# Mutations in a minibinder designed against NADH-quinone oxidoreductase subunit C

The site on NADH-quinone oxidoreductase subunit C from Planctomycetia posed a problem of mixed chemistry. Leucine, valine and tryptophan side chains lay among acidic residues, small polar groups and accessible backbone. A binder had to cover the nonpolar surface without stripping water from polar groups and leaving them unpaired. All structures and effects on binding described here came from computational prediction, and none was measured.

Target sequence: MFSPTFEFSLLEQQLPGGSVRLVEATTGDSWIELKSHALRQACQLLRDHQDCQFNVLSDLTAVDWFSPAGKKPVIADPRFEVVYHLLSLSRRQTLTLKVILPRPGGDELSKDAELPEIPSIADLWLAANWHEREAFDMFGIRFKGHPDLRRILCPEDWEGYPLRKDYEFPLEYHGIRGR

Starting binder, 72 residues: GEEEEYEKYKEEAIKIVKELFDKYDDEYVEFIAHIISKLFKAKYYILPIKLGDKYYVFFKYGNRFDIIEIER

Structure prediction before any mutation:
């Protein structure tokens, strides 16, 4: 198991107070939780600092913490998490970052103007370009500053965000009955 | 045992990544591997990596990972 105490200390010294938190896991790897406004500065430091050198974004995923009506457990504060997995090739070290975003209520079908937003890091790691498009496409999370934020898996005219926990697939799409 | 299984899957992962780099343009290989991984509930995680003129496989199985430089 890995705890990123050095990386946390570095970020805590450089970032605005209260924007970074070390979360110690009882099983698996611990992670660093960031406020969204601190994400870009944190990533820049982790990529470029001589003693960090996290030069690969190995994964970027979103998690929908929502429990549909009648399902357990009841989630008191529904949210999205954006999870970043970083890798330093030279140090042979991994690191997990998480950013928590507000999630619209279960009965809301958001338009683009109301989507939760997080800064893009597509300029820091090339792989983030298509990962961010996937998260946008699947969950309706906007990435501010992304050079070409558009759907990558769903057709452009697809309604809604299919990996949200309250999403219902249409019975028919362009005359093709599905389910 | 576990060490034999790990090494078997690692060799398999290297072969898969080499085939992807042979078949597809380099800039798409990582995305294609990601999509294939989502379609298969694989026992291990693989990530093709191209940095400059060098090619790598990030391979993870259980709590253990390796980074392997490969030739194209």
């Amino acid at each position: 198991m890995f705890s990123p105490t050095f990386e946390f200390s570095l970020l805590e010294q450089q970032l605005p107070g209260g924007s970074v938190r070390l979360v110690e896991a009882t099983t698996g790897d611990s992670w660093i939780e960031l406020k969204s406004h601190a994400l870009r500065q944190a990533c820049q430091l982790l990529r470029d600092h001589q003693d960090c050198q996290f030069n690969v974004l190995s994964d970027l995923t979103a998690v929908d913490w929502f429990s549909p009506a009648g399902k357990k457990p009841v989630i008191a504060d529904p949210r999205f998490e954006v999870v970043y997995h970083l890798l330093s090739l030279s140090r042979r070290q991994t690191l997990t970052l998480k950013v928590i975003l507000p999630r619209p209520g279960g009965d809301e079908l958001s338009k683009d103007a109301e989507l939760p937003e997080i800064p893009s890091i597509a300029d820091l790691w090339l792989a983030a370009n298509w990962h961010e498009r996937e998260a946008f496409d699947m969950f309706g999370i906007r990435f501010k500053g992304h050079p070409d934020l558009r759907r990558i898996l769903c057709p452009e005219d697809w309604e809604g965000y299919p990996l949200r926990k309250d999403y219902e697939f249409p019975l028919e799409y362009h005359g093709i009955r599905g389910r | 045992g576990e060490e034999e299984e790990y090494e078997k899957y690692k060799e398999e992962a290297i072969k898969i990544v080499k085939e992807l780099f042979d078949k597809y343009d380099d800039e798409y290989v990582e995305f294609i591997a990601h999509i294939i991984s989502k379609l298969f509930k694989a026992k291990y995680y693989i990530l093709p990596i191209k940095l400059g003129d060098k090619y790598y496989v990030f391979f993870k199985y259980g709590n253990r990972f390796d980074i392997i430089e490969i030739e194209r």

The binder's second helix faced the target's Trp130, Glu134 and Ile152, while its three strands lay against a patch that included the target's Val56, Ser58, Leu87, Leu89 and Arg92. Each design was made from, and compared with, the best sequence so far, called the parent sequence.

## 1. L51W

The L51W mutation in the binder's first strand raised predicted affinity. Leu51 had touched only the target's Leu89, whereas tryptophan kept that contact and also reached the target's Asn55. The broad indole ring probably covered surface that leucine was too small to span. This design became the parent sequence.

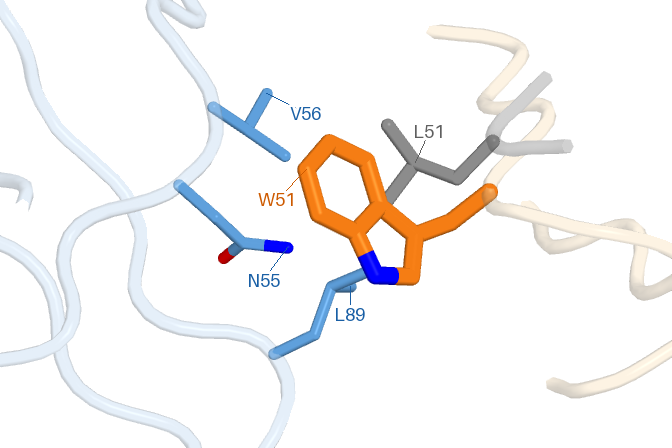
L51W is shown beside Asn55, Val56 and Leu89, with the old side chain in gray, the new one in orange and the target's residues in blue. The close-ups each come from a single predicted structure, whose polar contacts are dashed; the text counts only contacts that most of the models share.

## 2. K38R and N63R

Combining K38R in the second helix with N63R in a loop left predicted affinity essentially unchanged. Lys38 had formed a salt bridge with the target's Asp59, and arginine paired with both Asp59 and Glu134. Arg63 settled against the target's Gly28, which asparagine had only grazed. The added contacts brought no net benefit, perhaps because ordering long, charged side chains and removing their water offset the gain. Neither mutation was kept.

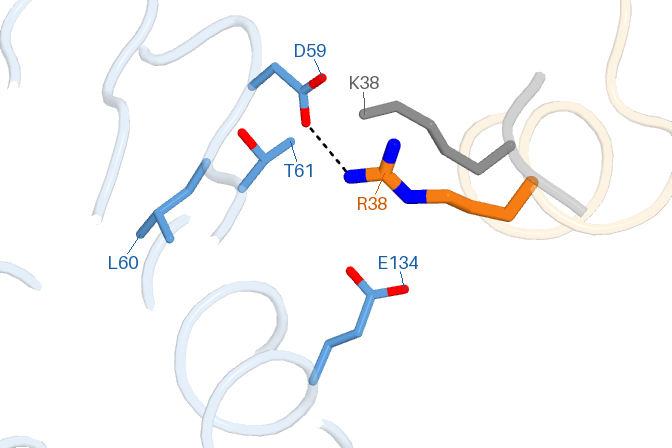
K38R is shown with the target's Asp59, Leu60, Thr61 and Glu134.

## 3. L47R and F58V

With L47R in the first strand and F58V in the second, predicted affinity fell sharply. The binder's Leu47 had rested on the target's Ser58, and its Phe58 on the target's Leu87 and Thr94. The new design could not be placed reliably on the target, so its contacts were unknown. Burying a charge and removing an aromatic ring were both plausible causes, but their effects could not be separated. Both mutations were discarded.

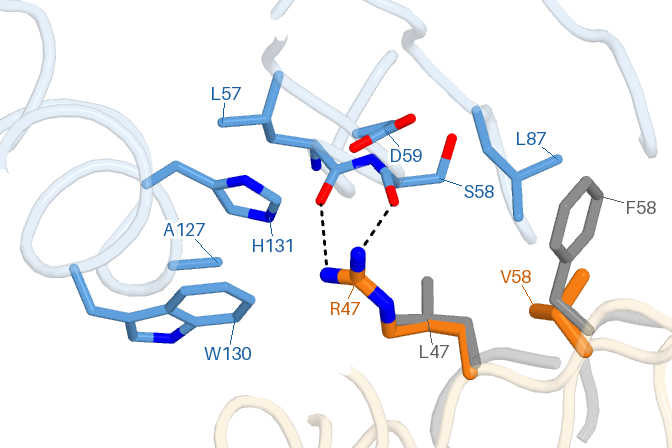
L47R and F58V are shown near the target's Ser58, Asp59, Leu87 and Trp130.

## 4. L47V

Predicted affinity rose when L47V was introduced alone. Like leucine, valine lay against the target's Ser58, and the binder's nearby Tyr45 gained a hydrogen bond to the target's Asp59. Valine is shorter and well suited to strands, so it may have let this strand sit more favorably against the target. The mutation joined L51W in the parent sequence.

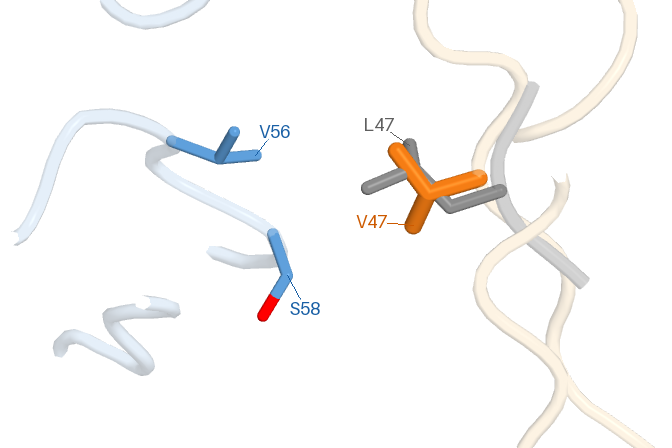
L47V is shown with the target's Val56 and Ser58.

## 5. E30Q

E30Q, in the second helix, made no appreciable difference to predicted affinity. Glutamine preserved glutamate's contact with the target's Trp130 and added a hydrogen bond to the backbone of the target's Leu57. An amide can donate such a bond, which a charged carboxylate cannot. However, the binder's Phe58 lost a contact with the target's Ser58, possibly cancelling the gain. The parent sequence was retained.

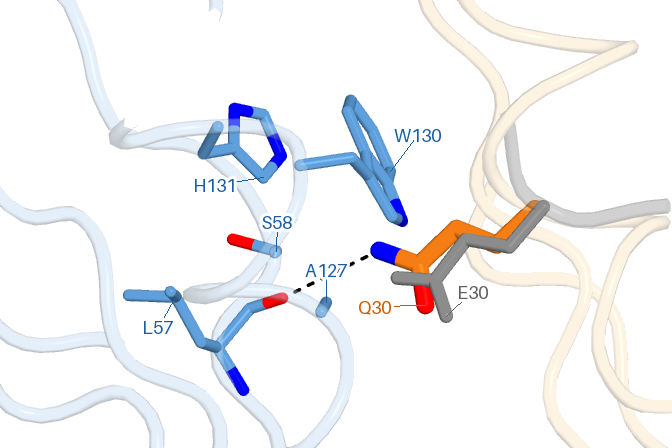
E30Q is shown with the target's Leu57, Ser58, Trp130 and His131.

## 6. F31L and L39H

A design carrying F31L in the second helix and L39H in the following loop had lower predicted affinity. Leu31 still touched the target's Trp130 and Ile152, as phenylalanine had. His39 formed a hydrogen bond to the target's Glu134, where leucine had made no lasting contact. Leucine at position 31 may have filled the nonpolar space less completely than a ring, or the loop may have tolerated histidine poorly. Neither was tested alone, and both were dropped.

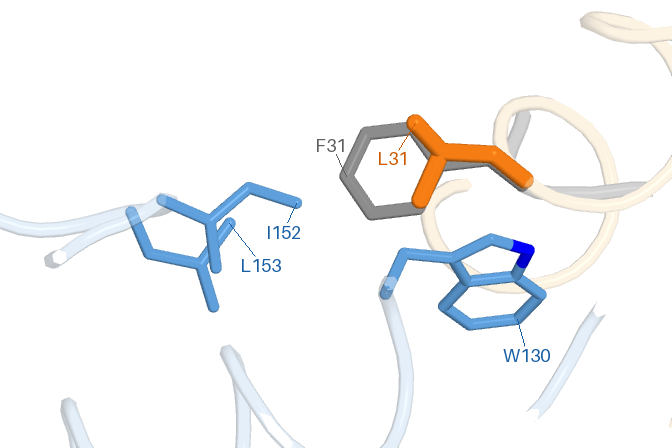
F31L is shown with the target's Trp130, Ile152 and Leu153.

## 7. E30Q and F40P

Pairing E30Q with the loop mutation F40P increased predicted affinity. Gln30 again bonded to the backbone of the target's Leu57 and lay against Trp130. Neither phenylalanine nor proline at binder position 40 made persistent contact with the target.

Because E30Q alone had been neutral in the same parent sequence, the gain appeared to need F40P, either by itself or together with glutamine. The contacts did not explain it, although proline may have stiffened the loop between the helix and the first strand. Both mutations were carried forward.

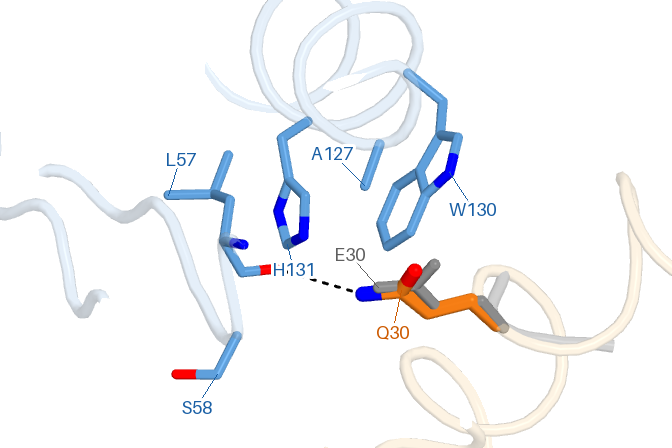
E30Q is shown near the target's Leu57, Ala127, Trp130 and His131.

## 8. I67V

Predicted affinity held steady after I67V in the third strand. Ile67 had touched the target's Leu87, Leu89 and Arg92, and its backbone had formed a hydrogen bond with Arg92. Valine, shorter by one carbon, still met Leu87 and Arg92 but lost the Leu89 contact and the hydrogen bond. Those interactions apparently contributed little. With nothing gained, isoleucine stayed.

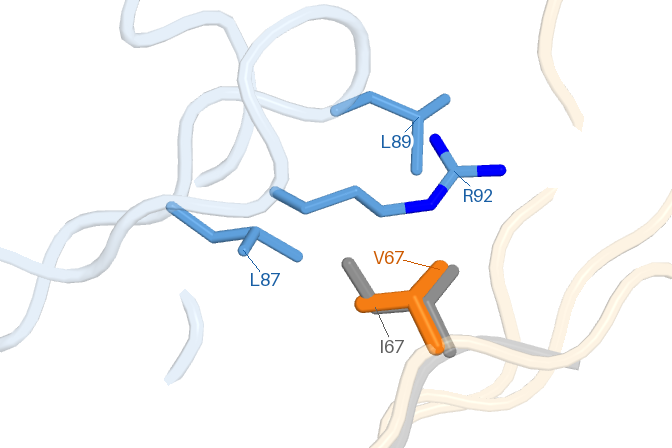
I67V is shown with the target's Leu87, Leu89 and Arg92.

## 9. D22E and I67V

D22E in the first helix, combined with I67V, gave about the same predicted affinity as the parent sequence. Neither acidic residue at binder position 22 engaged the target consistently. Val67 again touched the target's Leu87 and Arg92 while giving up Leu89 and the backbone hydrogen bond, which supported the view that this position tolerated a little shortening. Neither mutation was adopted.

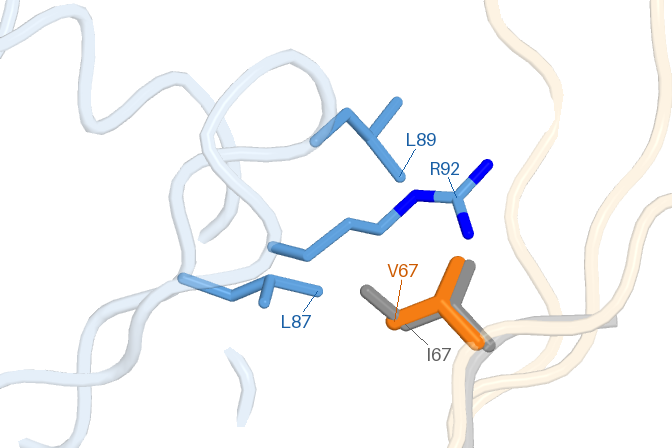
I67V is shown beside the target's Leu87, Leu89 and Arg92.

## 10. I49W

The first-strand mutation I49W caused a large fall in predicted affinity. Ile49 had fitted against the target's Val56 and Leu89, and with tryptophan no dependable binding arrangement emerged. The ring was probably too bulky for this space. Tryptophan had helped just two residues along the strand, so the value of added bulk appeared to depend on the room available. Ile49 was retained.

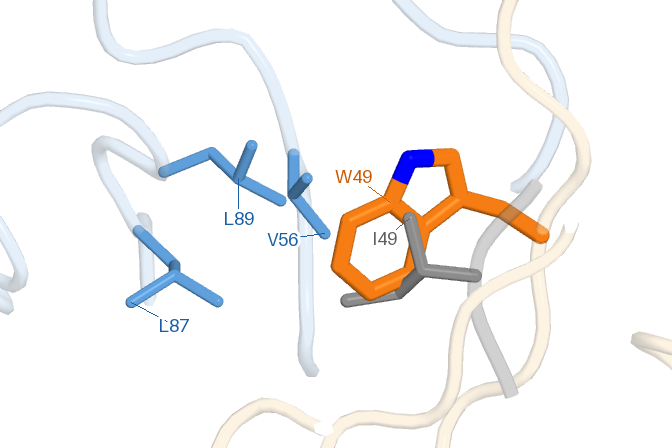
I49W is shown with the target's Val56, Leu87 and Leu89.

## 11. Q30E and I49V

Predicted affinity fell when the reversion Q30E was combined with I49V. Glu30 stayed against the target's Trp130 but lacked glutamine's hydrogen bond to the Leu57 backbone. Val49 kept the contact with the target's Val56 but no longer reached Leu89. Either loss could have mattered, so the pairing only hinted that position 49 needed the full length of isoleucine. The parent sequence remained as it was.

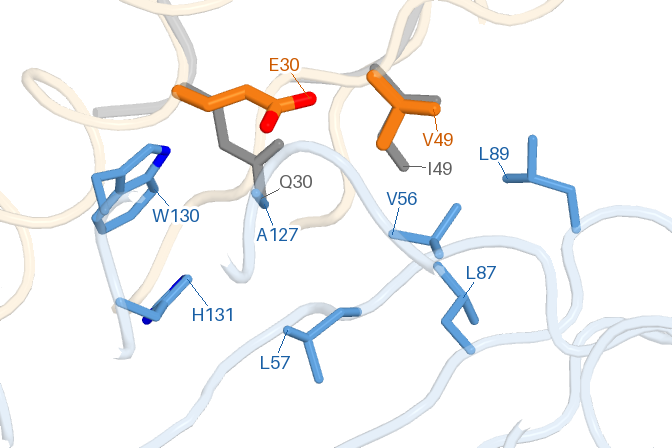
Q30E and I49V are shown with the target's Val56, Leu57, Leu89 and Trp130.

## 12. H34N

H34N, in the second helix, lowered predicted affinity steeply. His34 had nestled against the target's Trp130, His131 and Glu134 and formed a hydrogen bond to Glu134. Asparagine preserved the hydrogen bond but none of the packing, and the binder's Phe58 also lost contact with the target's Ser58. The imidazole ring therefore seemed to matter for its shape, which a small amide could not supply. Histidine was kept.

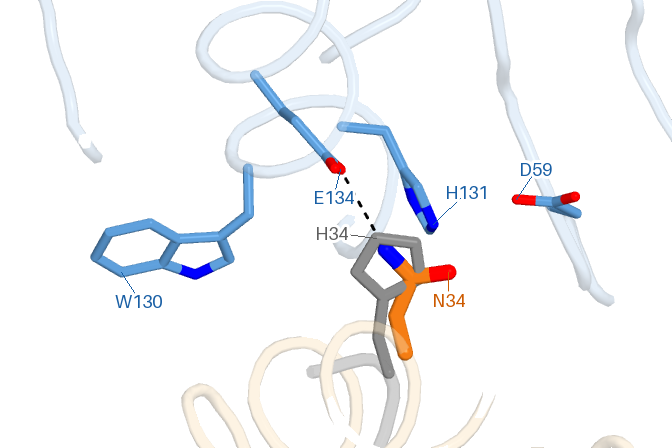
H34N is shown with the target's Asp59, Trp130, His131 and Glu134.

## 13. D22E

On its own, D22E left predicted affinity where it had been. This first-helix position made no sustained contact with the target as either aspartate or glutamate. A neutral result was consistent with a mutation that preserved charge away from the interface, and it was not taken forward.

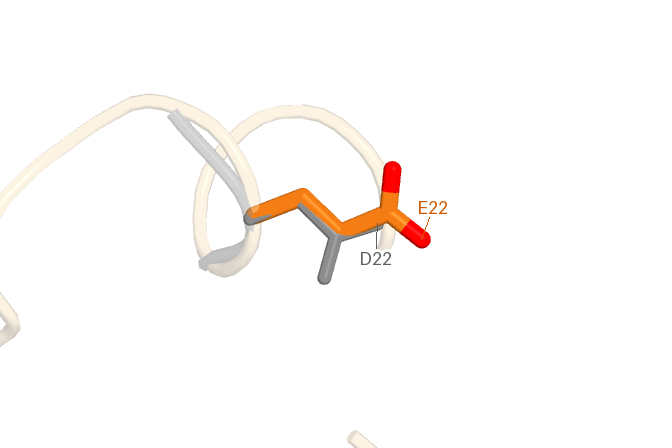
D22E is shown with no target residue close enough to be drawn.

## 14. W51L

The reversion W51L produced a large drop in predicted affinity. Leucine touched the target's Leu89 but gave up the contact that tryptophan had made with Asn55. This agreed with design 1 and showed that the larger side chain was still favored after the intervening mutations, probably for its wider coverage. Trp51 stayed in the parent sequence.

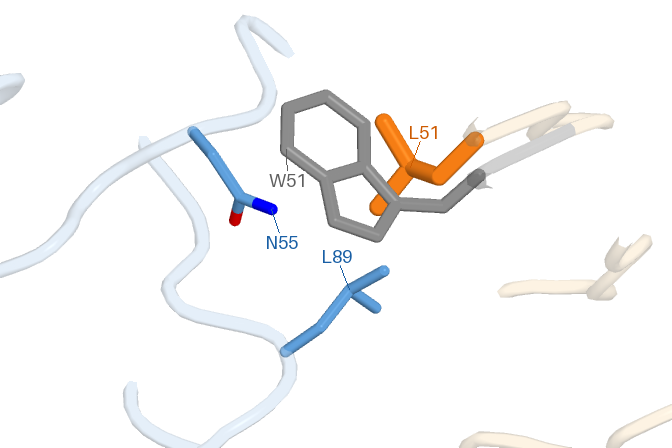
W51L is shown with the target's Asn55 and Leu89.

## 15. Y45M and I67V

Y45M in the first strand, together with I67V, reduced predicted affinity greatly. Tyr45 had lain against the target's Asp59 and formed hydrogen bonds to it and to the backbone of Ser58. Methionine, lacking the hydroxyl group, kept only the packing. Val67 showed the same losses as before. The disturbance also reached the binder's second helix, where Gln30 lost the target's Leu57 and Trp130, and Phe31 lost Ile152.

Since I67V alone had been neutral, Y45M was the likely cause, although it was not tested separately. The tyrosine may have helped hold both strand and helix in position. Both mutations were rejected.

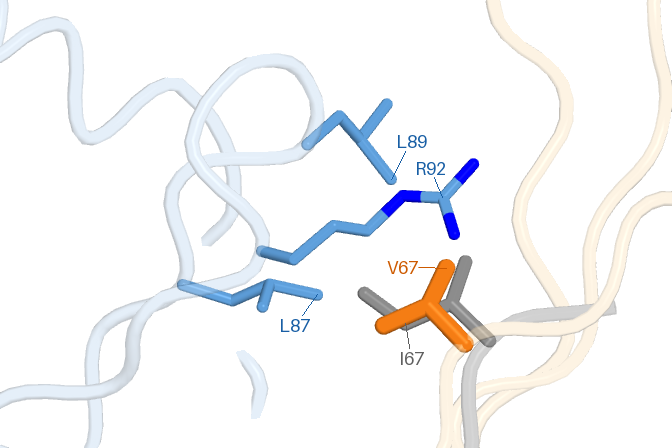
I67V is shown against the target's Leu87, Leu89 and Arg92.

## 16. F31Y

Predicted affinity dropped markedly with F31Y. Tyrosine touched the target's Trp130 and Ile152 just as phenylalanine had, so the contacts alone did not account for the fall. The added hydroxyl may have crowded this nonpolar patch or been buried without a partner. Phe31 was retained.

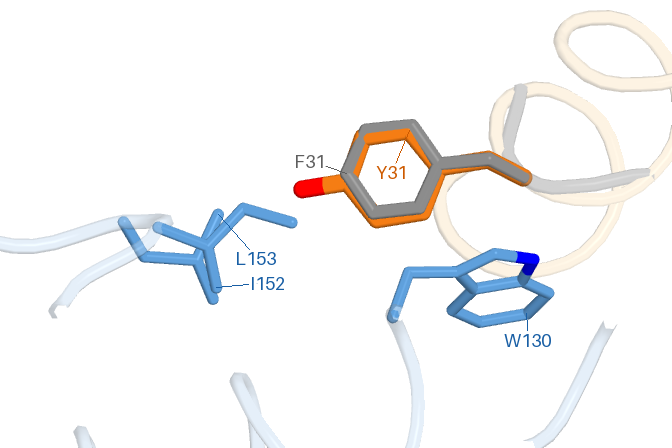
F31Y is shown beside the target's Trp130, Ile152 and Leu153.

## 17. V47L

Restoring leucine through V47L lowered predicted affinity. The contact with the target's Ser58 persisted, but the binder's Tyr45 lost its hydrogen bond to the target's Asp59, and Gln30 lost its contacts with the target's Leu57 and Trp130. As in design 4, valine appeared to leave neighboring binder residues better placed to reach their partners. Val47 was kept.

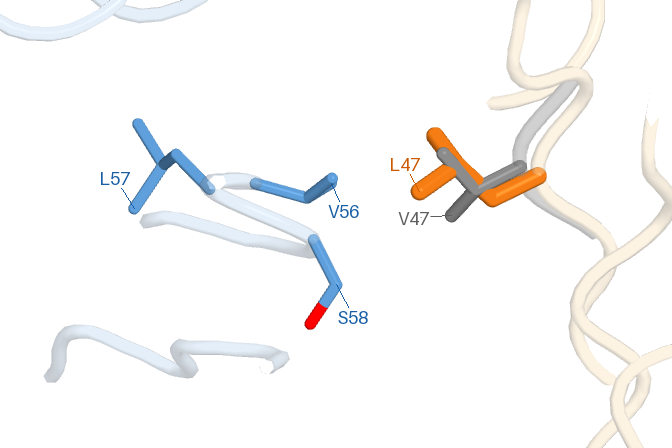
V47L is shown with the target's Val56, Leu57 and Ser58.

## The final design and the preferences of the site

Design 7 was the best overall, carrying E30Q, F40P, L47V and L51W. Its predicted affinity was far higher than that of the starting binder, and its interface was modelled with confidence.

Final sequence: GEEEEYEKYKEEAIKIVKELFDKYDDEYVQFIAHIISKLPKAKYYIVPIKWGDKYYVFFKYGNRFDIIEIER

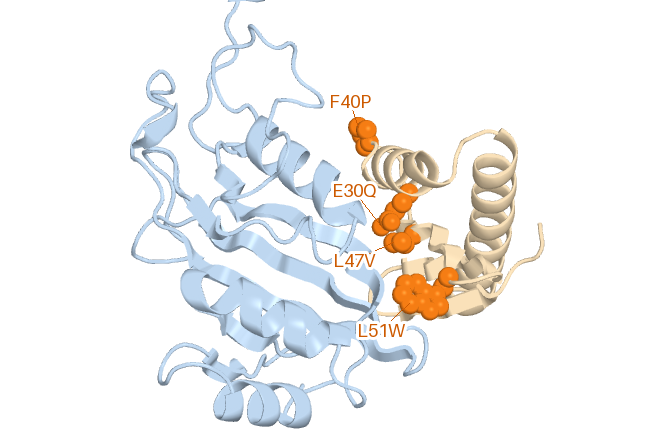
The whole final complex is shown with the target in pale blue, the binder in pale orange and the side chains that differ from the start as orange spheres.

On the binder's second helix, the predictions favored rings against the target's Trp130 region: phenylalanine at position 31, and histidine at 34, where it both packed and bonded to Glu134. Glutamine at 30 reached the target's Leu57 backbone but helped only in the design that also had proline at 40. Lysine at 38 sufficed to pair with the target's Asp59.

Along the first strand, the predictions favored a specific side chain at each step. Tyrosine at 45 supplied hydrogen bonds to the target's Ser58 and Asp59, compact valine at 47 sat on Ser58, isoleucine at 49 spanned Val56 and Leu89, and tryptophan at 51 covered Asn55 and Leu89. The binder's Tyr56, Phe58, Phe65 and Ile67 completed the cover over the target's Leu87, Leu89, Arg92 and Thr94, with valine tolerated at 67.

The predictions argued against a hydroxyl on the ring at 31, asparagine at 34, tryptophan at 49, and leucine at 47 or 51. Evidence against methionine at 45, arginine at 47 and valine at 58 came only from paired mutations. Overall, they favored side chains sized to the local surface, while extra polar contacts did not reliably raise predicted affinity.